# Designing a minibinder against a viral papain-like cysteine peptidase

This site on a papain-like cysteine peptidase from a viral metagenome mixes nonpolar helical surface with lysines, arginines and polar loops. A binder has to cover the greasy parts without burying charges or hydrogen-bonding groups that lack a partner.

Target sequence: MYKIDLCHLGDNCEPGMLIDSILNINRKCLFMLGIYELNNIIKYLYDNNYEKIYDTNHFYIGNDPKLVSHTLYNFKFNHDYIMENKQITNYDFIKNRFDEKIKNFRNMLQSPNKTIFINFTENVDKKKINEILAWQRIHKNNSHLIIFTNNPYSNHYNSPQLSIIHLEHSYQLWWEIEKPKRIHLYKEIYDKFLNCLKENNIDHNFPMSLKETSYGKTYNI

Starting design, a 67-residue minibinder: FDETVAEAIETSRRVAADPSPSLEEVADAFYALSYYRMILNEFGTPDDAEAARDVDELIEAFLPYIR

All structures and outcomes here are computational predictions, and real binding may differ. Each mutant is compared with the working design, the best so far. Substitutions always refer to the binder.

## 1. R37Q

R37Q, in helix 2, is predicted to be tolerated. Binder Arg37 lies against target Ser21 and Asn26 and hydrogen-bonds to the Ile25 backbone. Glutamine bonds to Ser21 instead, apparently an even trade, and is not adopted.

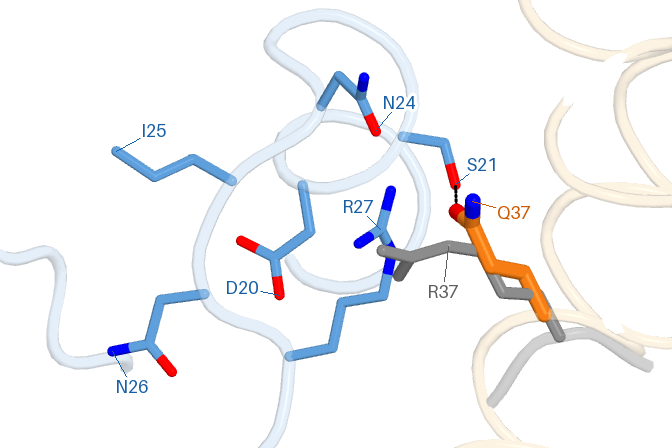
R37Q near target Ser21, Ile25 and Asn26, with the old side chain gray, the new one orange and target residues blue. Throughout, dashed lines are the polar contacts of just the one model drawn; the text goes by what most predictions agree on, which may be fewer bonds.

## 2. E24D, Y31D, N41D

Together, E24D, Y31D and N41D are predicted to be harmless. Binder Tyr31 hydrogen-bonds to target Glu14 and rests on Met17 and Leu173. Aspartate instead forms a salt bridge with target Arg182 and a hydrogen bond to Tyr186, which may compensate. Positions 24 and 41 remain peripheral, and the working design stays.

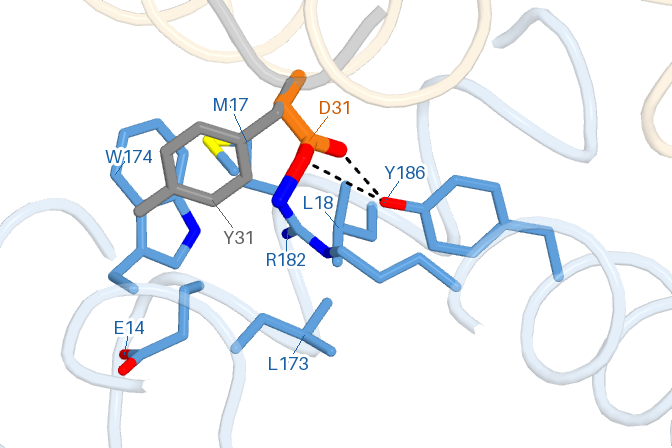
Y31D with target Glu14, Met17, Arg182 and Tyr186.

## 3. R37T, I66D, R67Y

The combination of R37T, I66D and R67Y is predicted to be severely damaging. No reliable binding pose emerges. Binder Ile66 normally covers target Ile22 and Tyr186, where a carboxylate would probably fit poorly. Arg37 and Arg67 both hydrogen-bond to target backbone, so any of the substitutions could contribute.

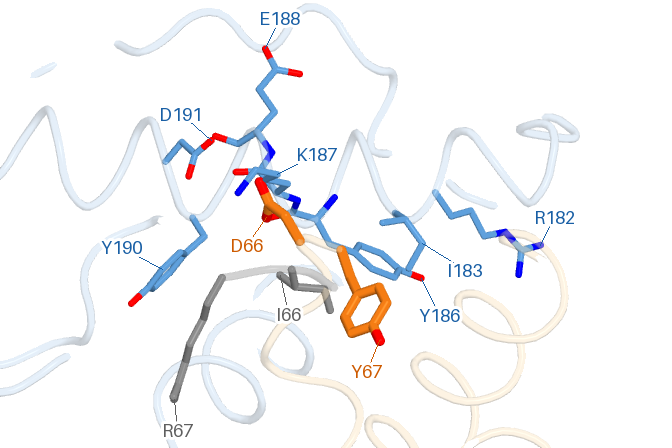
I66D and R67Y overlaid on the earlier pose, near target Tyr186, Lys187 and Tyr190.

## 4. R37N

For R37N, the prediction is a harmless change. Asparagine replaces the arginine's contacts with a hydrogen bond to target Asn26. As with glutamine, a neutral polar group seems sufficient, but the working design keeps arginine.

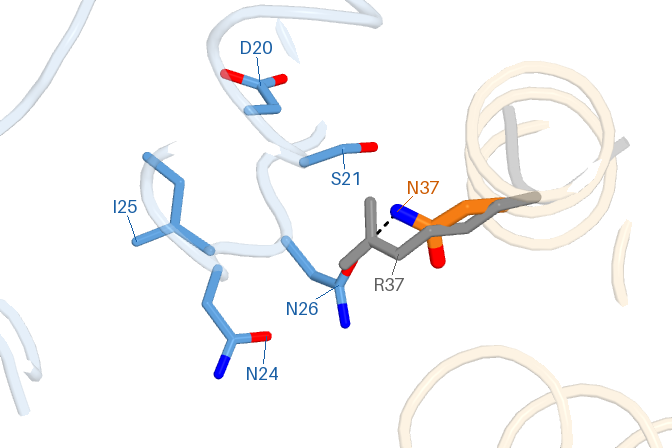
R37N beside target Ser21, Ile25 and Asn26.

## 5. L23F

L23F is predicted to be very harmful. Binder Leu23, in helix 2, sits against target Pro180, and with phenylalanine the complex cannot be placed confidently. The rigid ring may be too bulky here.

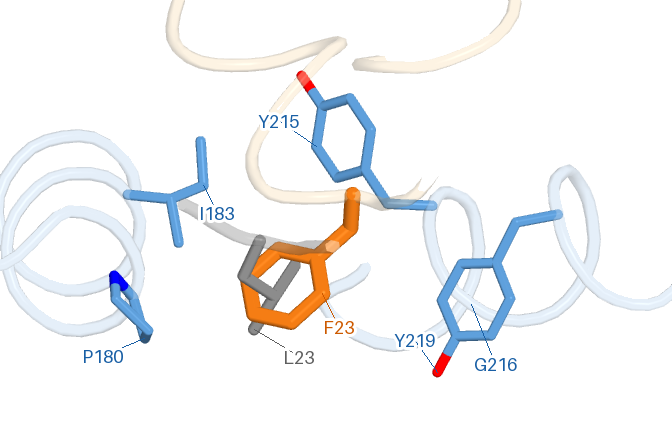
L23F near target Pro180 and Ile183.

## 6. F30D

A severely damaging effect is predicted for F30D. Binder Phe30 nestles among target Leu18, Ser21, Ile22 and Tyr186. Aspartate yields no dependable pose, probably because it strips away nonpolar packing and puts a charge on a largely hydrophobic patch.

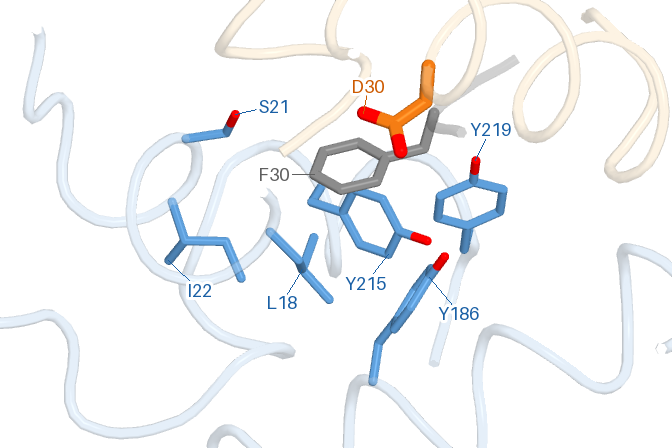
F30D amid target Leu18, Ser21, Ile22 and Tyr186.

## 7. E42R, L63F, R67W

The mutant carrying E42R, L63F and R67W is predicted to be badly harmed. Its position on the target is uncertain. Binder Glu42 pairs with target Arg97 and Lys101, which would likely repel arginine. The new rings could also disturb the contacts of binder Leu63 and Arg67 with target Ile22, so the cause is unresolved.

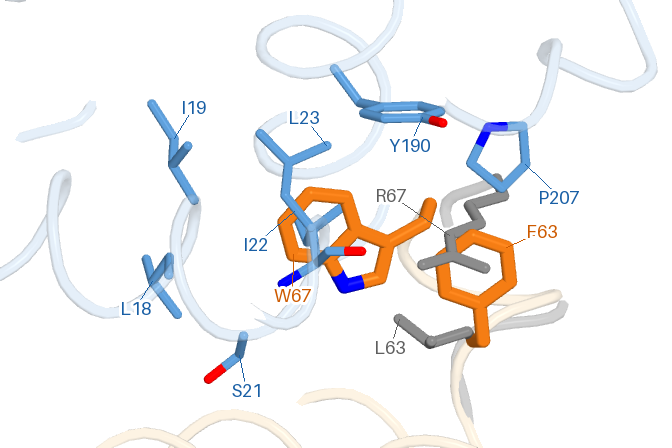
L63F and R67W superimposed on the earlier pose, near target Ile22 and Tyr190.

## 8. L23N, A27V, M38Q

L23N, A27V and M38Q are jointly predicted to be highly damaging. No convincing complex forms. Amides replace nonpolar side chains facing target Pro180 (position 23) and Met17 and Leu33 (position 38), while valine may crowd target Arg182 and Ile183. These effects cannot be separated.

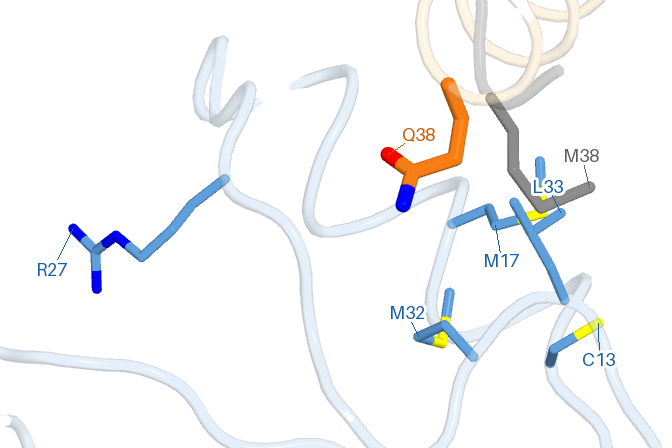
M38Q near target Met17, Met32 and Leu33.

## 9. F30E

F30E is predicted to be severely harmful. Like aspartate, glutamate leaves the pose undetermined. Its extra length evidently cannot replace the ring's packing against target Leu18, Ile22 and Tyr186.

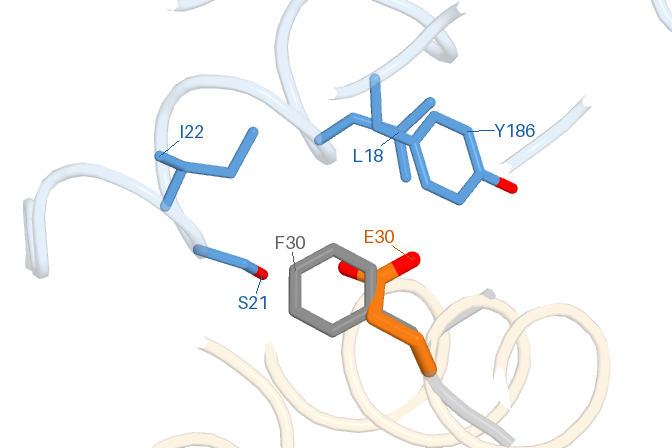
F30E placed on the earlier pose, among target Leu18, Ile22 and Tyr186.

## 10. E24R, M38D, E42W

Combining E24R, M38D and E42W is predicted to do major damage. Docking becomes unreliable. Plausible causes include arginine near target Lys179, aspartate facing nonpolar Met17 and Leu33, and tryptophan removing the salt bridges to Arg97 and Lys101.

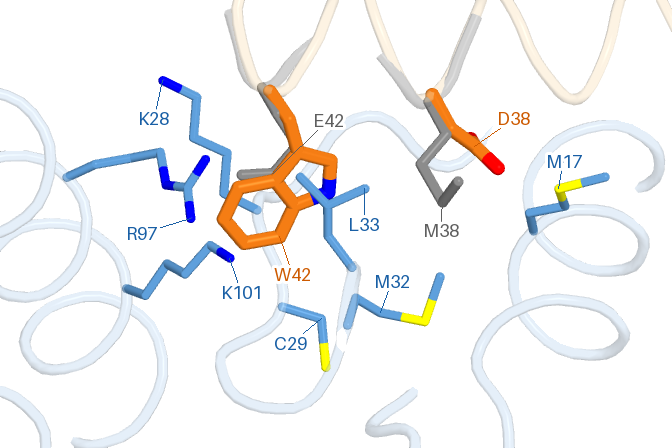
M38D and E42W overlaid on the earlier pose, near target Met17, Leu33, Arg97 and Lys101.

## 11. F30L, M38W, F43K

F30L with M38W and F43K is predicted to be damaging. Leucine only grazes target Tyr186, losing most of the old ring's packing. Tryptophan retains target Met17 and Leu33 and adds Met32, while lysine leaves Leu33, Phe93 and Arg97 for His79. Reduced nonpolar coverage at positions 30 and 43 may explain the decline.

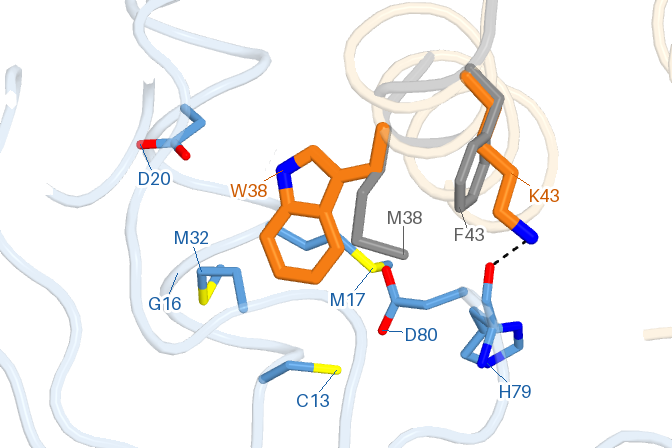
M38W and F43K with target Met17, Met32 and His79.

## 12. E42D

E42D is predicted to be advantageous. The shorter acid keeps target Leu33 and the Lys101 salt bridge, but now meets Arg97 through a backbone hydrogen bond and approaches the like-charged Asp80. Binder Met38 also reaches target Met32, and binder Arg67 bonds to the target's Leu23 backbone. These mixed changes do not clearly explain the gain. This mutant becomes the working design.

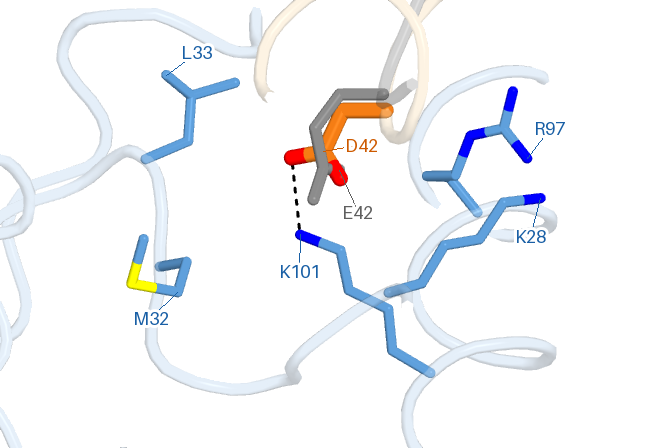
E42D beside target Leu33, Arg97 and Lys101.

## 13. E24F, F43D, I66S

The set E24F, F43D and I66S is predicted to be very harmful. No trustworthy pose remains. Position 24 has no stable contact to lose, but binder Phe43 covers target Leu33, Asp80 and Phe93, and binder Ile66 covers Ile22 and Tyr186. Polar replacements probably suit these patches poorly, particularly an acid beside Asp80.

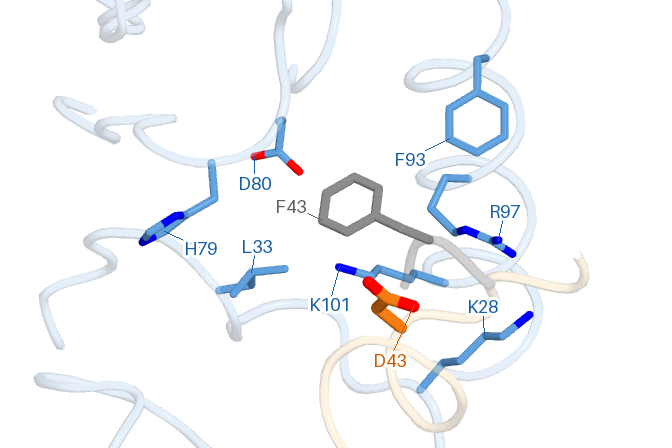
F43D superimposed on the earlier pose, near target Leu33, Asp80 and Phe93.

## 14. E3M, A27G, F43I

E3M, A27G and F43I together are predicted to be helpful. Isoleucine keeps target Leu33 and Phe93 while withdrawing from Asp80. Glycine only brushes target Arg182 and Ile183, where alanine packed, and position 3 stays off the interface. Binder Tyr65 gains contact with target Ile183. Smaller side chains may let the helices settle better, though no substitution is isolated. All three are carried forward.

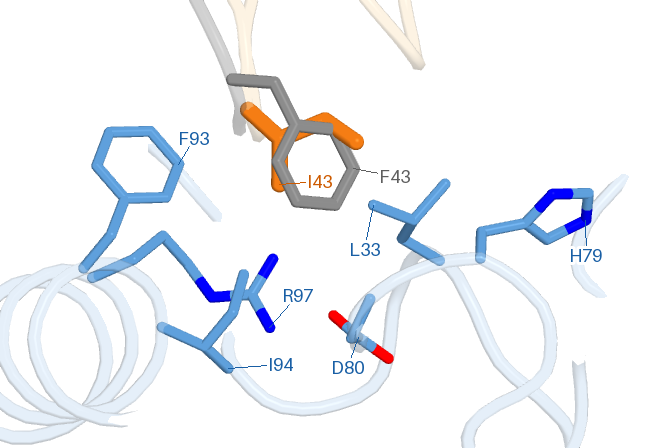
F43I with target Leu33, Asp80 and Phe93.

## 15. E24D, Y31D, Y65F

A harmful result is predicted for E24D, Y31D and Y65F. Position 24 loses its current salt bridge to target Lys179, and position 65 moves from target Ile183 to Tyr219. Binder Asp31 again pairs with target Arg182, while binder Asp28 loses that partner, possibly through competition. Both aspartate substitutions were tolerated in mutant 2, so Y65F or the changed background may matter.

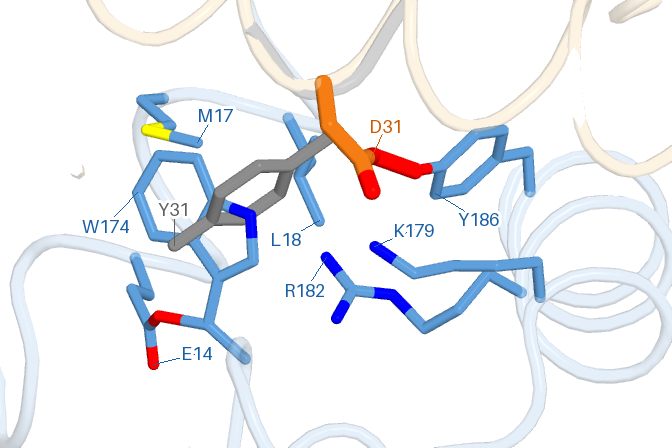
Y31D near target Trp174, Arg182 and Tyr186.

## 16. Y31H, Y35E, R37Y

Y31H, Y35E and R37Y are predicted to be strongly damaging as a group. Histidine keeps the hydrogen bond to target Glu14 but leaves Met17, and glutamate keeps Met17 but loses His79. Binder Tyr37 still bonds to target Asn24 and the Ile25 backbone, though not Asn26. Thinner packing may contribute, but the contacts hardly account for so large a drop.

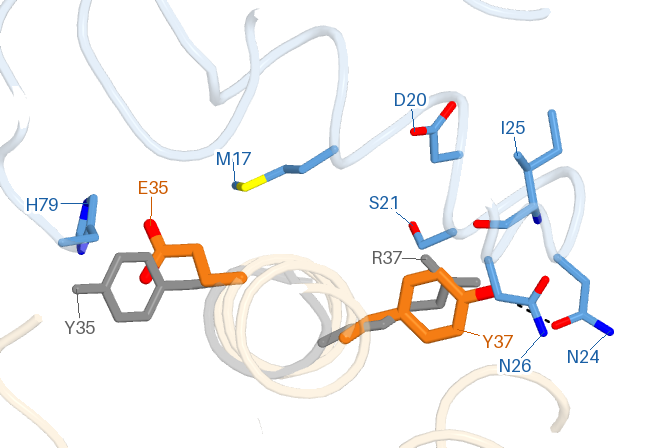
Y35E and R37Y with target Met17, Asn24, Ile25 and His79.

## 17. L23V, E24D, P64H

The mutant with L23V, E24D and P64H is predicted to be tolerated. Valine, like leucine in this design, merely skims target Ile183 and His184. Position 24 loses its salt bridge to target Lys179 and position 64 leaves Tyr219, suggesting that these contacts are dispensable. The working design is unchanged.

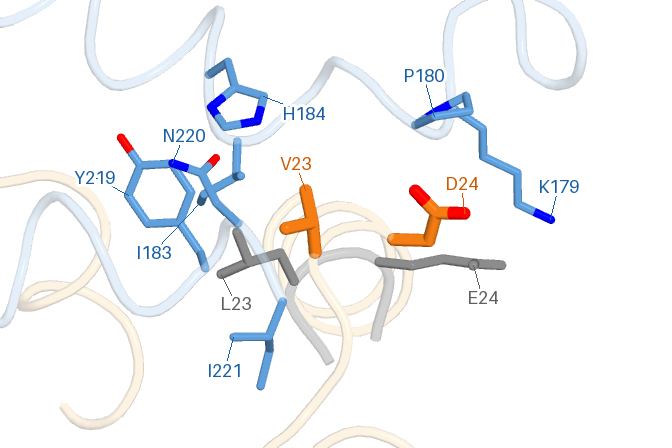
L23V and E24D near target Lys179, Pro180, Ile183 and His184.

## 18. F1M, R13Q, L23D

F1M, R13Q and L23D are predicted to be advantageous in combination. Positions 1 and 13 make no lasting target contact before or after, while binder Asp23 rests on target Ile183, which leucine only skimmed. Binder Gly27 and Asn41 gain hydrogen bonds to target Tyr186 and Asn26, respectively. Closer seating may help, but credit cannot be assigned. All three are kept.

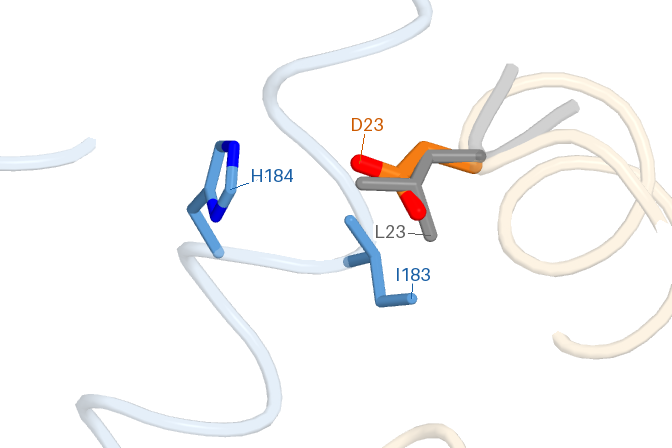
L23D beside target Ile183 and His184.

## The final design and what the target wants

Mutant 18 is the best overall, with a confidently modelled interface and a large predicted advantage over the start.

Final sequence: MDMTVAEAIETSQRVAADPSPSDEEVGDAFYALSYYRMILNDIGTPDDAEAARDVDELIEAFLPYIR

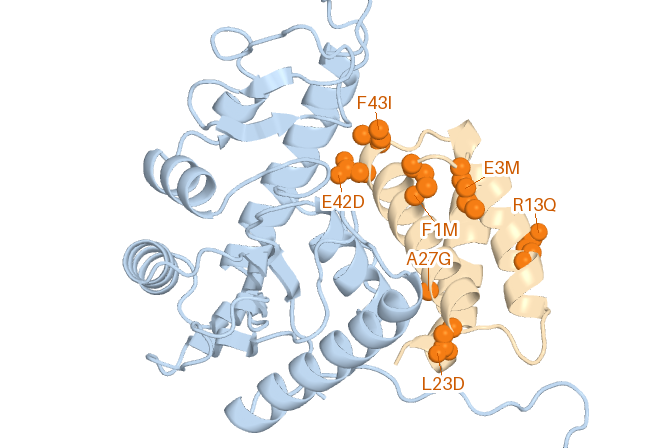
The final complex, with the target pale blue, the binder pale orange and side chains differing from the start as orange spheres.

The predictions favor an interface carried by binder helix 2 and supported by helix 3. The clearest preference is phenylalanine at position 30, against target Ile22 and Tyr186. Mutants with several substitutions also point to nonpolar side chains at 38 (target Met17 and Leu33), 43 (Leu33 and Phe93) and 66 (Ile22 and Tyr186).

Around this packing, the predictions favor aspartate at 42, facing target Arg97 and Lys101. Position 37 accepts arginine or an amide. The best model also keeps binder Asp28 paired with target Arg182, Tyr31 bonded to Glu14, Arg67 bonded to the Ile22 backbone, and a small residue at 27.

The firmest things to avoid are acids at 30 and phenylalanine at 23. Polar replacements at 38, 43 and 66, or loss of the acid at 42, also look unfavorable, although these appear only alongside other substitutions.